Substitutions in a 67-residue minibinder against a MarR-type domain protein from Lactobacillaceae

The starting design is a small helical protein modelled against an HTH marR-type domain-containing protein from Lactobacillaceae; MarR-type proteins are typically DNA-binding transcriptional regulators. Nothing here has been tested at the bench: the structures and the effects on binding are all model predictions. Each mutant is built on the baseline, the best design so far, and replaces it only if it scores above it.

Target: MTNLGFLLMNSTKRLKGELNRALQPAGLTISQWAVLAALARSPEPLTAVAVATATGMDKVTVSGVVQRLVAKALVAETPKPGDRRARELRLTPAGQQRYVACAATADETLAAFLAPLPAADQATLTGLMQQLEGETHDNNLSTR
Starting design: SLSSFSFPFILIRLAHAIVRKLPKSPTPPTIDFIEAFIKALYSDDDDEDDWREFYNAFQDVEKEAEQ

A model of the two together, with the target as the first chain:
């Protein structure tokens, strides 16, 4: 008798364990990886609020992770042009290099996790996740 | 195709989608589940109590959905 909560927990636990193994040589935790990945994907510098949205972390957690990444010289924090109360985050050249060094192994980890699924089911999962992402952003305008 | 840069985000969105598909998702158990999920995902010490909290929080969401 298997329920969805148990399946979600065990699948997440296994995937997290494999990702930790992939990140260990680079000295990164999963939370640090998530912040680097959010910054690497963005064509523009991000605020801490935008990073929180992209990663699902609360803003206090993002602040702590960012401080650790700044201390490692992987992320730079600078004032936002035109708004003296806002700060922008971006990868340093070392941060970009560290991200690239891990990305192939991290992608292989996800691919191995999905590999038991036939390709059509993987495509369906990707489409469902993209649909859910669009619903969260787009439907806020039209619900009222 | 999915890639590892979206990995934690995809898992969090999956958790939200599961909760949204349950009938009558009550706000407090839903908040507790999402918080337990994020805590377990980003925890550095891989504590089995965090995973147990995750599982128990999801059971509370399912129990509320049943009435």
């Amino acid at each position: 008798m298997t329920n969805l909560g148990f399946l979600l927990m065990n699948s997440t636990k296994r995937l997290k364990g494999e990702l930790n193994r992939a990140l260990q040589p680079a000295g990164l935790t999963i939370s640090q990886w998530a912040v680097l990945a959010a910054l690497a994907r963005s064509p523009e510098p991000l605020t801490a609020v935008a990073v929180a949205t992209a990663t699902g972390m609360d803003k206090v957690t993002v602040s702590g992770v960012v401080q650790r990444l700044v201390a490692k010289a992987l992320v730079a924090e600078t004032p936002k042009p035109g708004d003296r109360r806002a700060r922008e985050l971006r990868l340093t050249p070392a941060g970009q290099q560290r991200y690239v060094a891990c990305a192939a192994t991290a992608d292989e980890t996800l691919a191995a996790f999905l590999a038991p699924l036939p390709a059509a089911d993987q495509a369906t999962l990707t489409g469902l996740m993209q649909q859910l992402e669009g619903e969260t952003h787009d439907n806020n305008l039209s619900t009222r | 195709s999915l890639s590892s840069f979206s990995f934690p985000f995809i898992l969090i969105r999956l958790a939200h989608a599961i909760v949204r598909k349950l009938p009558k998702s009550p706000t407090p158990p839903t908040i507790d589940f999402i918080e337990a999920f994020i805590k377990a995902l980003y925890s550095d010490d891989d504590d089995e109590d965090d995973w147990r909290e995750f599982y128990n929080a999801f059971q509370d969401v399912e129990k509320e959905a049943e009435q």

As modelled, helix 1 of the binder lies against two parts of the target: binder Phe5 sits on target Arg41, Phe7 on Leu15 and Leu110, and Ile10 and Leu14 on Met129. Helix 2 places Phe33 on target Leu8, Phe37 on Thr12, and Tyr42 in a pocket formed by Ile30, Ser31, Ala34 and Met57. Helix 3 covers the target's N-terminal helix, with Trp51, Phe54, Tyr55 and Phe58 spread between Leu4 and Lys16, and Glu48 paired with Lys13.

1. The first mutant, F9Y + L41E + E48A, scores below the baseline, which stays as it is. Binder Phe9 (helix 1) has no lasting contact with the target, Leu41 (helix 2) bonds through its backbone to target Lys16, and Glu48 (helix 3) forms a salt bridge with target Lys13. The model finds no reliable placement for the mutant, so its new contacts cannot be read. Alanine has no charge to offer Lys13, which may be part of the loss, but the three substitutions are not separated.

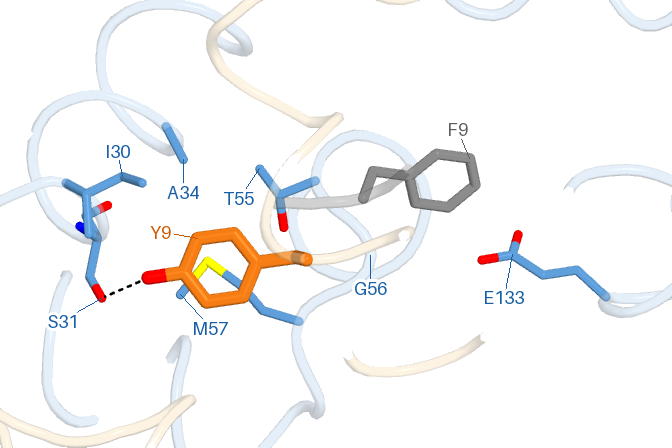
F9Y in close-up, with the old side chain gray, the new one orange and target residues, including Thr55, Gly56 and Met57, blue. These views use one predicted model apiece and draw its polar contacts as dashes; the description keeps to bonds found in a majority of the models.

2. F7M + L11I + E62D is predicted to impair binding, and the baseline is kept. Before the change, binder Phe7 sits against target Leu15 and Leu110, Leu11 only grazes Thr12 and Leu15, and Glu62, on helix 3, touches nothing steadily. Once again the mutant has no trustworthy placement. Losing the aromatic ring at position 7 is a plausible contributor, since this is the only one of the three sites with substantial contact.

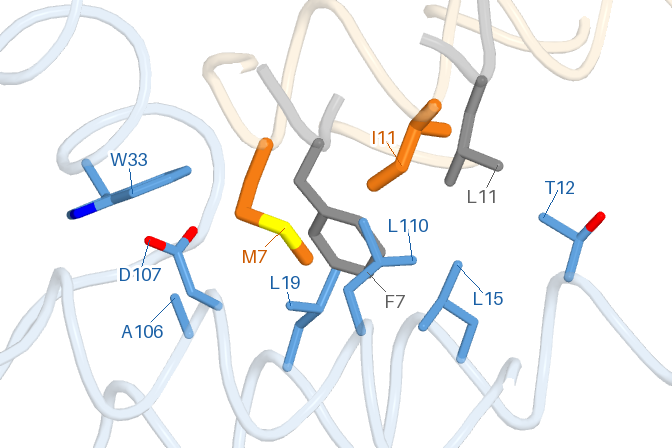
F7M and L11I in close-up, with target residues including Leu15, Leu19 and Leu110.

3. With Y42F + D44L + F54W, computed binding goes down by a large margin, so the baseline does not change. Binder Tyr42, at the end of helix 2, fills the pocket of target Ile30, Ser31, Ala34 and Met57 and hydrogen-bonds to the backbone of Thr55. Asp44, in the following loop, lies near Thr29, and Phe54 covers Leu8, Met9 and Thr12. Phenylalanine cannot make the Thr55 bond, which may matter, but the mutant's placement is too uncertain to show what replaces these contacts.

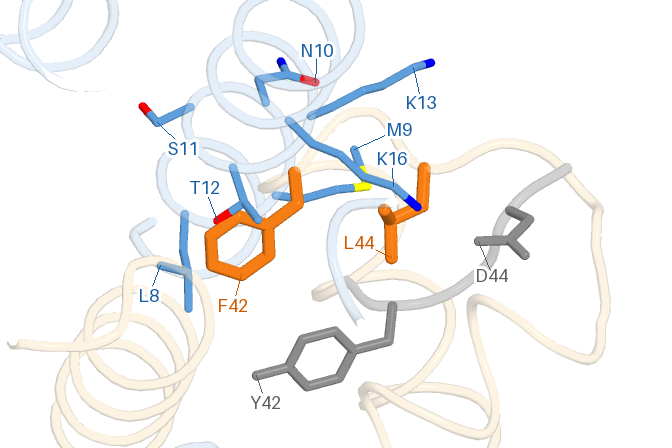
Y42F and D44L, with the mutant laid onto the earlier design's placement, near target Met9, Thr12, Lys13 and Lys16.

4. L2D + P8L + I38Q scores about level with the baseline, which is retained. The binder shifts on the target. Leu2 leaves target Thr126, and Asp2 forms a salt bridge with Arg41 instead; Leu8 reaches Leu19 and Ile30, which Pro8 did not; Gln38 exchanges packing on Gly56 for a hydrogen bond to Asp58. Binder Phe5 gains three target alanines (34, 37 and 38), while Phe33 loses Leu8. The gains and losses seem to cancel.

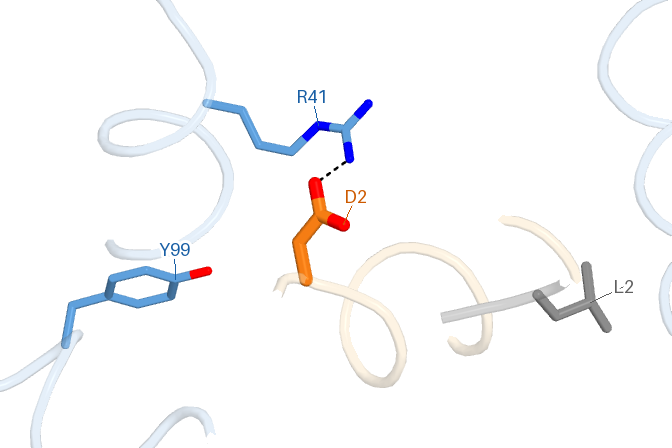
L2D, with the old binder laid onto the new placement, beside target Arg41 and Tyr99.

5. I10Y + I38K + F54S is expected to be a far stronger binder, and it becomes the new baseline. On helix 1, Tyr10 keeps the contact with target Met129 and adds a hydrogen bond to Glu133. On helix 2, Lys38 hydrogen-bonds to the backbone of Gly56. Ser54 gives up nearly all that Phe54 held, yet the shifted binder gains elsewhere: Ser4 bonds to target Trp33, and Phe5 meets Ala34 and Ala37. The added polar contacts may explain part of the gain, though no single substitution can claim it.

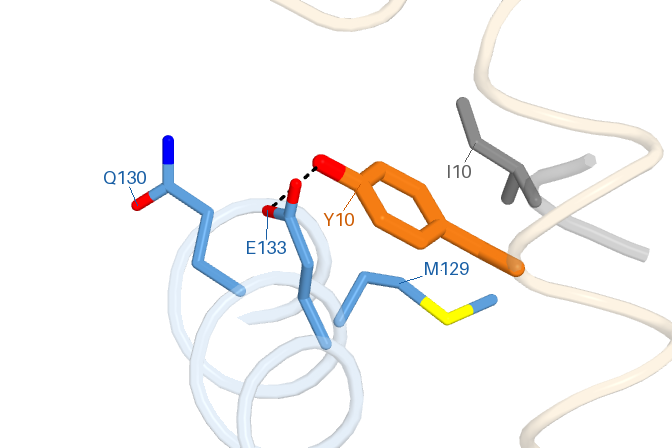
I10Y in close-up, with target Met129, Gln130 and Glu133.

6. F7K + F9M scores far below this baseline, which holds. Phe7 now rests on target Leu15, Leu110 and Met129. Lys7 pairs with Asp107 and touches Ala106 and Leu110, but abandons Leu15 and Met129. Met9 keeps Thr55 and loses Gly56. As the binder moves, Ser4 also loses its bonds to Trp33 and Asp107. One new salt bridge probably does not repay the loss of greasy contact and of Ser4's bonds.

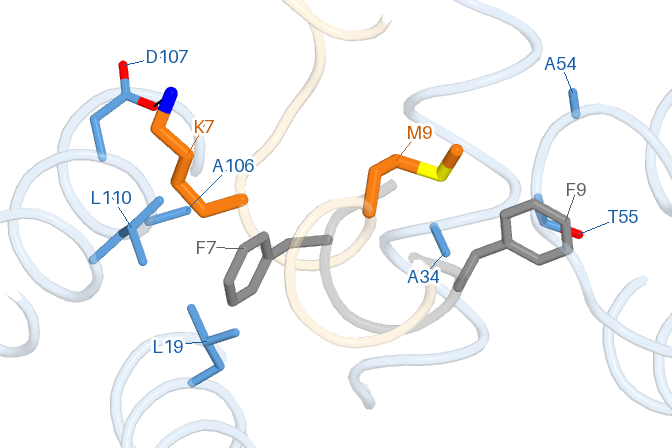
F7K and F9M, with the old binder laid onto the new placement, near target residues including Leu19, Thr55 and Asp107.

7. L2I + R13V + S54F is predicted to impair binding strongly; the baseline stands. Arg13, on the outer side of helix 1, hydrogen-bonds to the backbone of target Leu132. Valine cannot, and merely brushes Glu133. Ile2 has no steady contact where Leu2 had Leu125 and Thr126. Phe54 recovers target Leu8 and Met9, but Phe5 loses Ala34 and Ala54. The missing polar reach at position 13 is one likely cause among several.

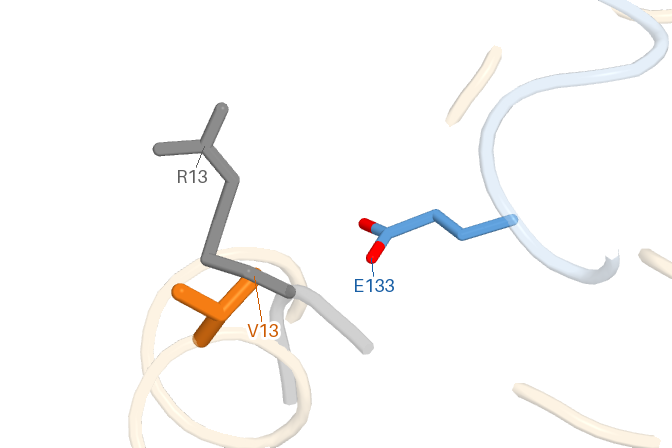
R13V, with the old binder laid onto the new placement, beside target Glu133.

8. F7Y + Y10R + F37Y leaves computed binding lower, and the baseline remains. Tyr7 exchanges target Leu15 for Leu114, Arg10 replaces a hydrogen bond to Glu133 with a salt bridge, and Tyr37 bonds to Thr12 and to the backbone of Leu8. These local contacts look sound, so they do not account for the drop. Some of it may come from elsewhere: Phe5, Ile12 and Ile18 each lose a contact, and binder Glu35 comes close to target Asp58, which carries the same charge.

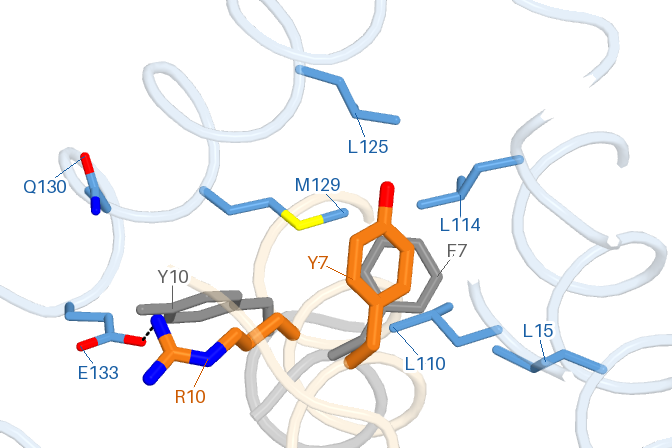
F7Y and Y10R in close-up, with target residues including Leu110, Leu114, Met129 and Glu133.

9. F5L + L11H + I18M is expected to be a much weaker binder and is not carried forward. All three sites lie on helix 1. Phe5 covers target Ala34, Ala37, Ala38, Arg41 and Ala54; Leu11 meets Leu8 and Thr12; Ile18 sits on Leu4, Gly5 and Leu8. The model has no firm placement for the mutant. A polar histidine facing Leu8 is a reasonable suspect, but nothing here isolates it.

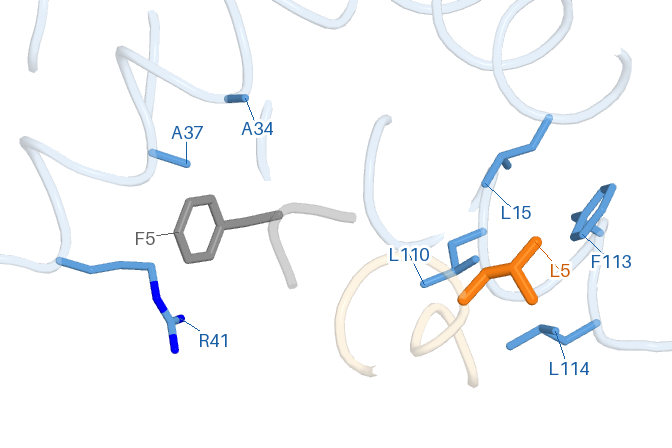
F5L, with the mutant laid onto the earlier design's placement, near target Ala34, Ala37, Arg41 and Leu110.

10. Scoring far below the baseline, S4F + F9W + D46V leaves it in place. Ser4, at the start of helix 1, hydrogen-bonds to target Trp33 and Asp107. Phe4 cannot, and packs against Leu19 and Trp33 instead. Trp9 loses the hold that Phe9 had on Thr55 and Gly56, while position 46, in the loop, contributes little either way. Losing Ser4's polar contacts probably hurts, as may the poor fit of the larger ring at position 9.

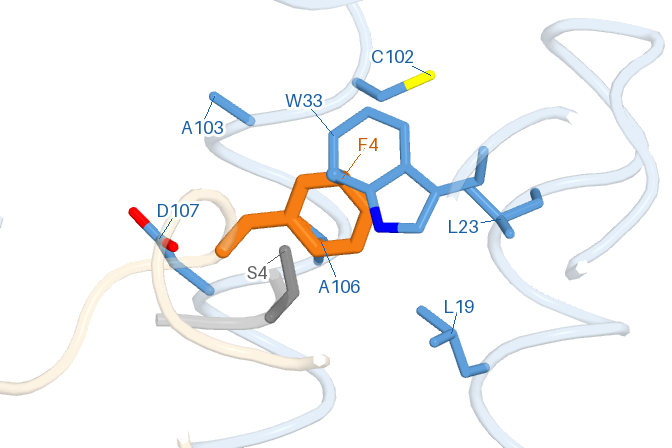
S4F in close-up, with target residues including Leu19, Trp33, Ala106 and Asp107.

11. For L2Y + A17L + E48W, computed binding falls far below the baseline, which is unchanged. Leu2 packs on target Leu125 and Thr126, Ala17 just reaches Leu132, and Glu48 pairs with Lys13. Tryptophan has no charge with which to keep that pair, a likely cost. The mutant's own contacts are too uncertain to interpret.

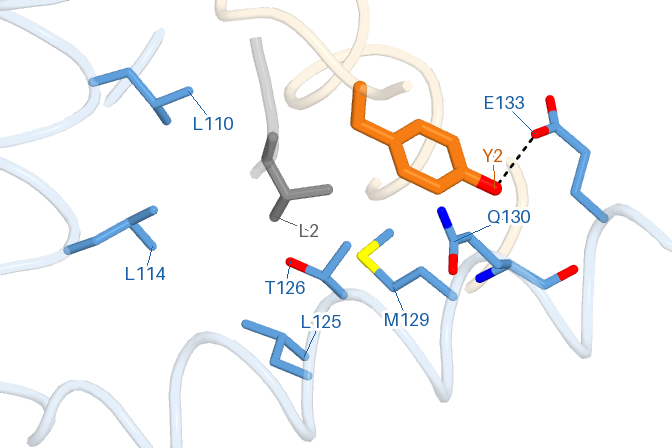
L2Y in close-up, with target residues including Leu125, Thr126 and Met129.

12. Y10W + F37K is predicted to impair binding severely, and the baseline persists. Tyr10 touches target Met129 and Glu133 and hydrogen-bonds to the latter; Phe37, on helix 2, covers Leu8, Met9 and Thr12. A charged lysine is poorly suited to that largely greasy patch, which may explain some of the loss. The model gives no dependable placement, so the effect of Trp10 cannot be seen here.

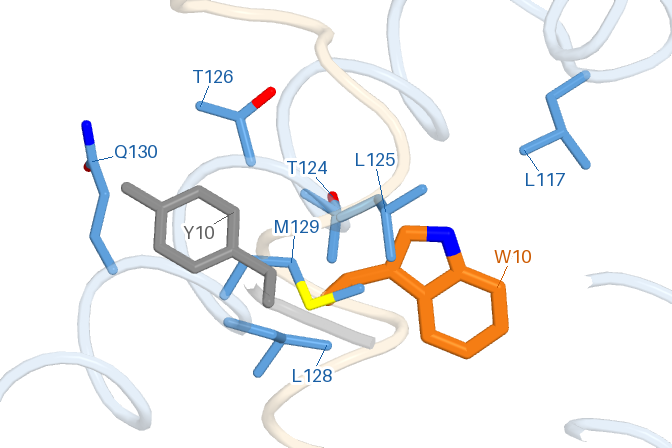
Y10W, with the mutant laid onto the earlier design's placement, near target residues including Leu125, Met129 and Gln130.

13. Y10W + R13Y + Y42W is also expected to be a far weaker binder, so the baseline stays. Trp10 swings to target Leu110, Leu114 and Leu125, leaving Glu133. Tyr13 packs on Met129, Gln130 and Glu133 but loses Arg13's bond to the backbone of Leu132. Trp42 keeps Ser31 and Met57 and adds Ala34, without Tyr42's hydrogen bonds. Ser4 also loses its bond to Trp33. Trp10 may simply be too bulky to sit as Tyr10 does.

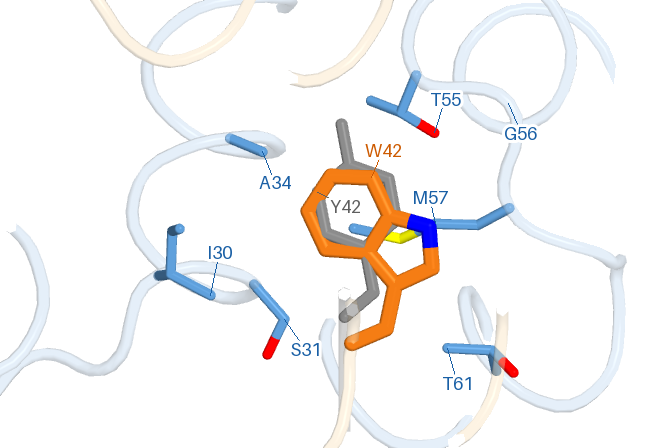
Y42W in close-up within this mutant, with target residues including Ile30, Ala34, Thr55 and Met57.

14. P8L + Y42W + F58W scores above the baseline and replaces it. Leu8 packs on target Leu19 and Ile30, where Pro8 barely met Ile30. Trp42 fills the pocket of Ile30, Ser31, Ala34 and Met57, again giving up tyrosine's hydrogen bonds. Trp58, on helix 3, keeps Asn3, Gly5, Phe6 and Met9 and adds a hydrogen bond to Asn3. Greater greasy and aromatic contact is the likely source of the gain, shared among the three. Tyr10 loses its bond to Glu133 without spoiling the result.

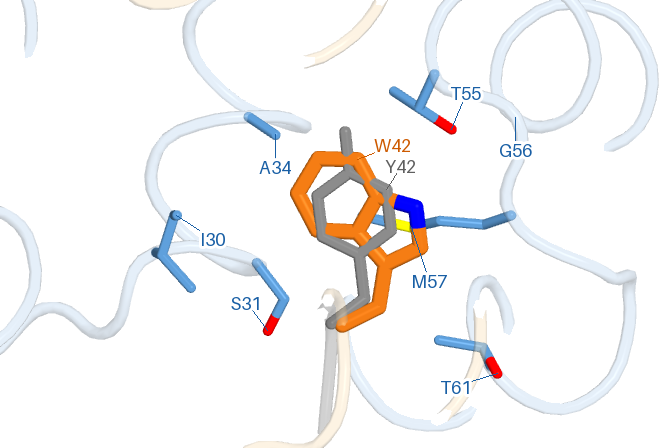
Y42W in close-up within this mutant, with target residues including Ile30, Ser31, Ala34 and Met57.

15. F37Y + E62Y is predicted to bind about as well as the baseline, which is kept. Tyr37 holds target Leu8, Met9 and Thr12 and adds a hydrogen bond to Thr12. Tyr62, near the end of helix 3, packs on Met1 and Asn3, whereas Glu62 packed on Phe6 and hydrogen-bonded to Asn3. The exchange looks roughly even.

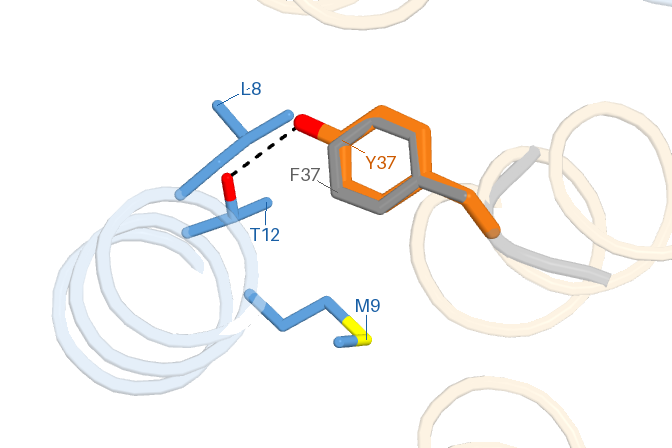
F37Y in close-up, with target Leu8, Met9 and Thr12.

16. With L41W + D44E + D46S the design scores below the baseline and is set aside. Trp41 keeps the backbone bond to target Lys16 and spreads over Thr12, Lys16 and Ile30. Glu44 preserves Asp44's salt bridge with Arg68 and touches more residues. Ser46 loses only slight contact. The edited sites therefore do not explain the drop; on helix 1, however, Ser4 loses its bond to Trp33, and Phe5 loses Ala34 and Thr55, which may.

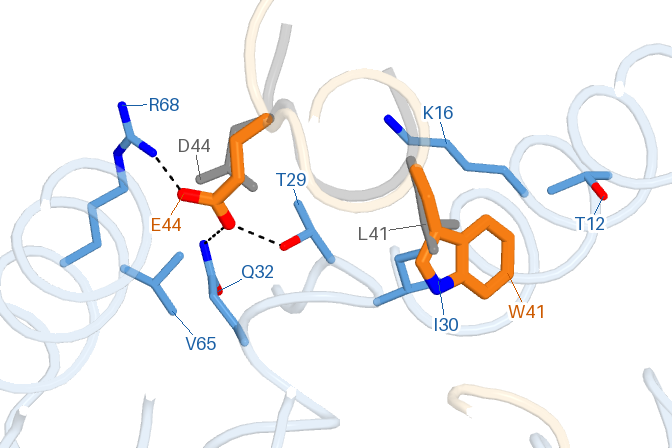
D44E and L41W in close-up, with target residues including Lys16, Thr29, Gln32 and Arg68.

17. F5L + E62L is predicted to improve binding and becomes the baseline. Leu5 keeps target Ala34, Ala37, Ala38 and Arg41, losing only Thr55. Leu62 stays on Phe6 and drops the hydrogen bond to Asn3. The contact lists show no clear gain, so they do not explain the result; a greasy side chain suiting Phe6 better than a charged one is a possibility.

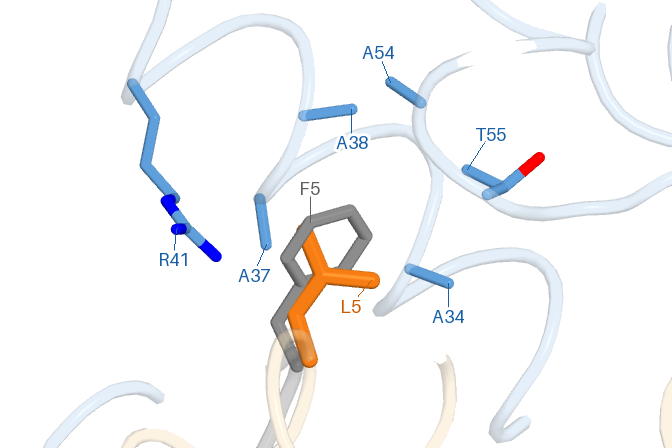
F5L in close-up, with target residues including Ala34, Ala37, Ala38 and Arg41.

18. L11E + L14A + I18V scores far below the baseline, which is left unchanged. These helix 1 side chains form a greasy row: Leu11 on target Leu8 and Thr12, Leu14 on Leu8 and Leu132, Ile18 on Leu4 and Leu8. The substitutions bring in a charge and trim two side chains, which probably weakens the row, though their shares cannot be told apart. No reliable placement emerges.

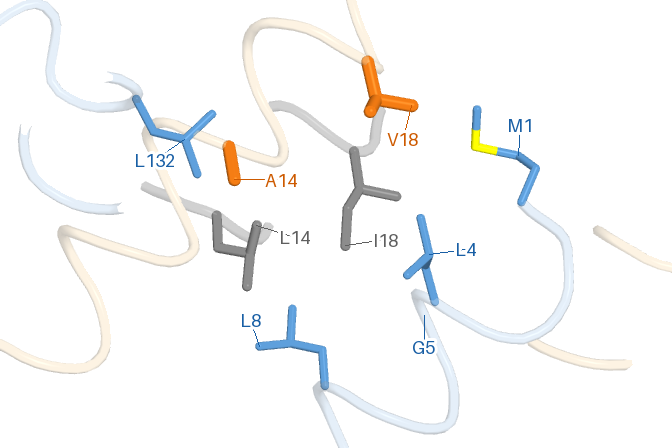
I18V and L14A, with the mutant laid onto the earlier design's placement, near target Leu4, Gly5, Leu8 and Leu132.

The best design overall is therefore the F5L + E62L mutant, which also carries I10Y, I38K, F54S, P8L, Y42W and F58W. It is expected to be a far stronger binder than the starting design, and its modelled interface is confident.

Final design: SLSSLSFLFYLIRLAHAIVRKLPKSPTPPTIDFIEAFKKALWSDDDDEDDWRESYNAWQDVLKEAEQ

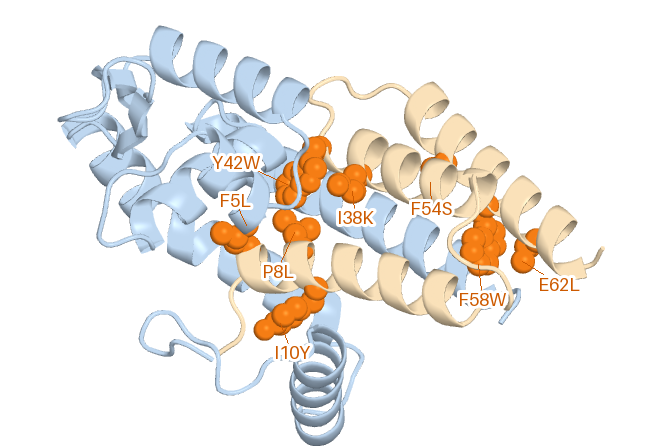
The whole final complex, with the target pale blue, the binder pale orange and the side chains that differ from the starting design shown as orange spheres.

What this target wants from a binder, as far as the predictions go, is a greasy helix 1 with polar contacts at its edges. They favor leucine at position 5 against the target's alanines and Arg41, phenylalanine at 7 between Leu15, Leu110 and Met129, leucine at 8 on Leu19 and Ile30, and intact greasy side chains at 11, 14 and 18 facing Leu4 and Leu8. Methionine, lysine and tyrosine at 7 all appear in losing mutants, as do tyrosine, methionine and tryptophan at 9, always with other substitutions. Ser4 is best left small and polar beside Trp33 and Asp107. Tyrosine suits position 10, next to Met129 and Glu133; both mutants with tryptophan there fare far worse. Arginine is favored at 13 over valine or tyrosine.

On helix 2, an aromatic at 37 fits Leu8, Met9 and Thr12, with phenylalanine and tyrosine both tolerated, but lysine is a poor prospect. Lysine at 38 can reach the backbone of Gly56. Tryptophan at 42 fills the Ile30 to Met57 pocket in the best design, although it also appears in a losing mutant. The predictions favor keeping acids at 44 and 48, where they pair with Arg68 and Lys13. On helix 3, tryptophan at 58 and leucine at 62 suit Phe6, while position 54 does not need a large ring. Because nearly every substitution was tried in company, these are leanings, not proofs, and whether any of these designs really binds remains unknown.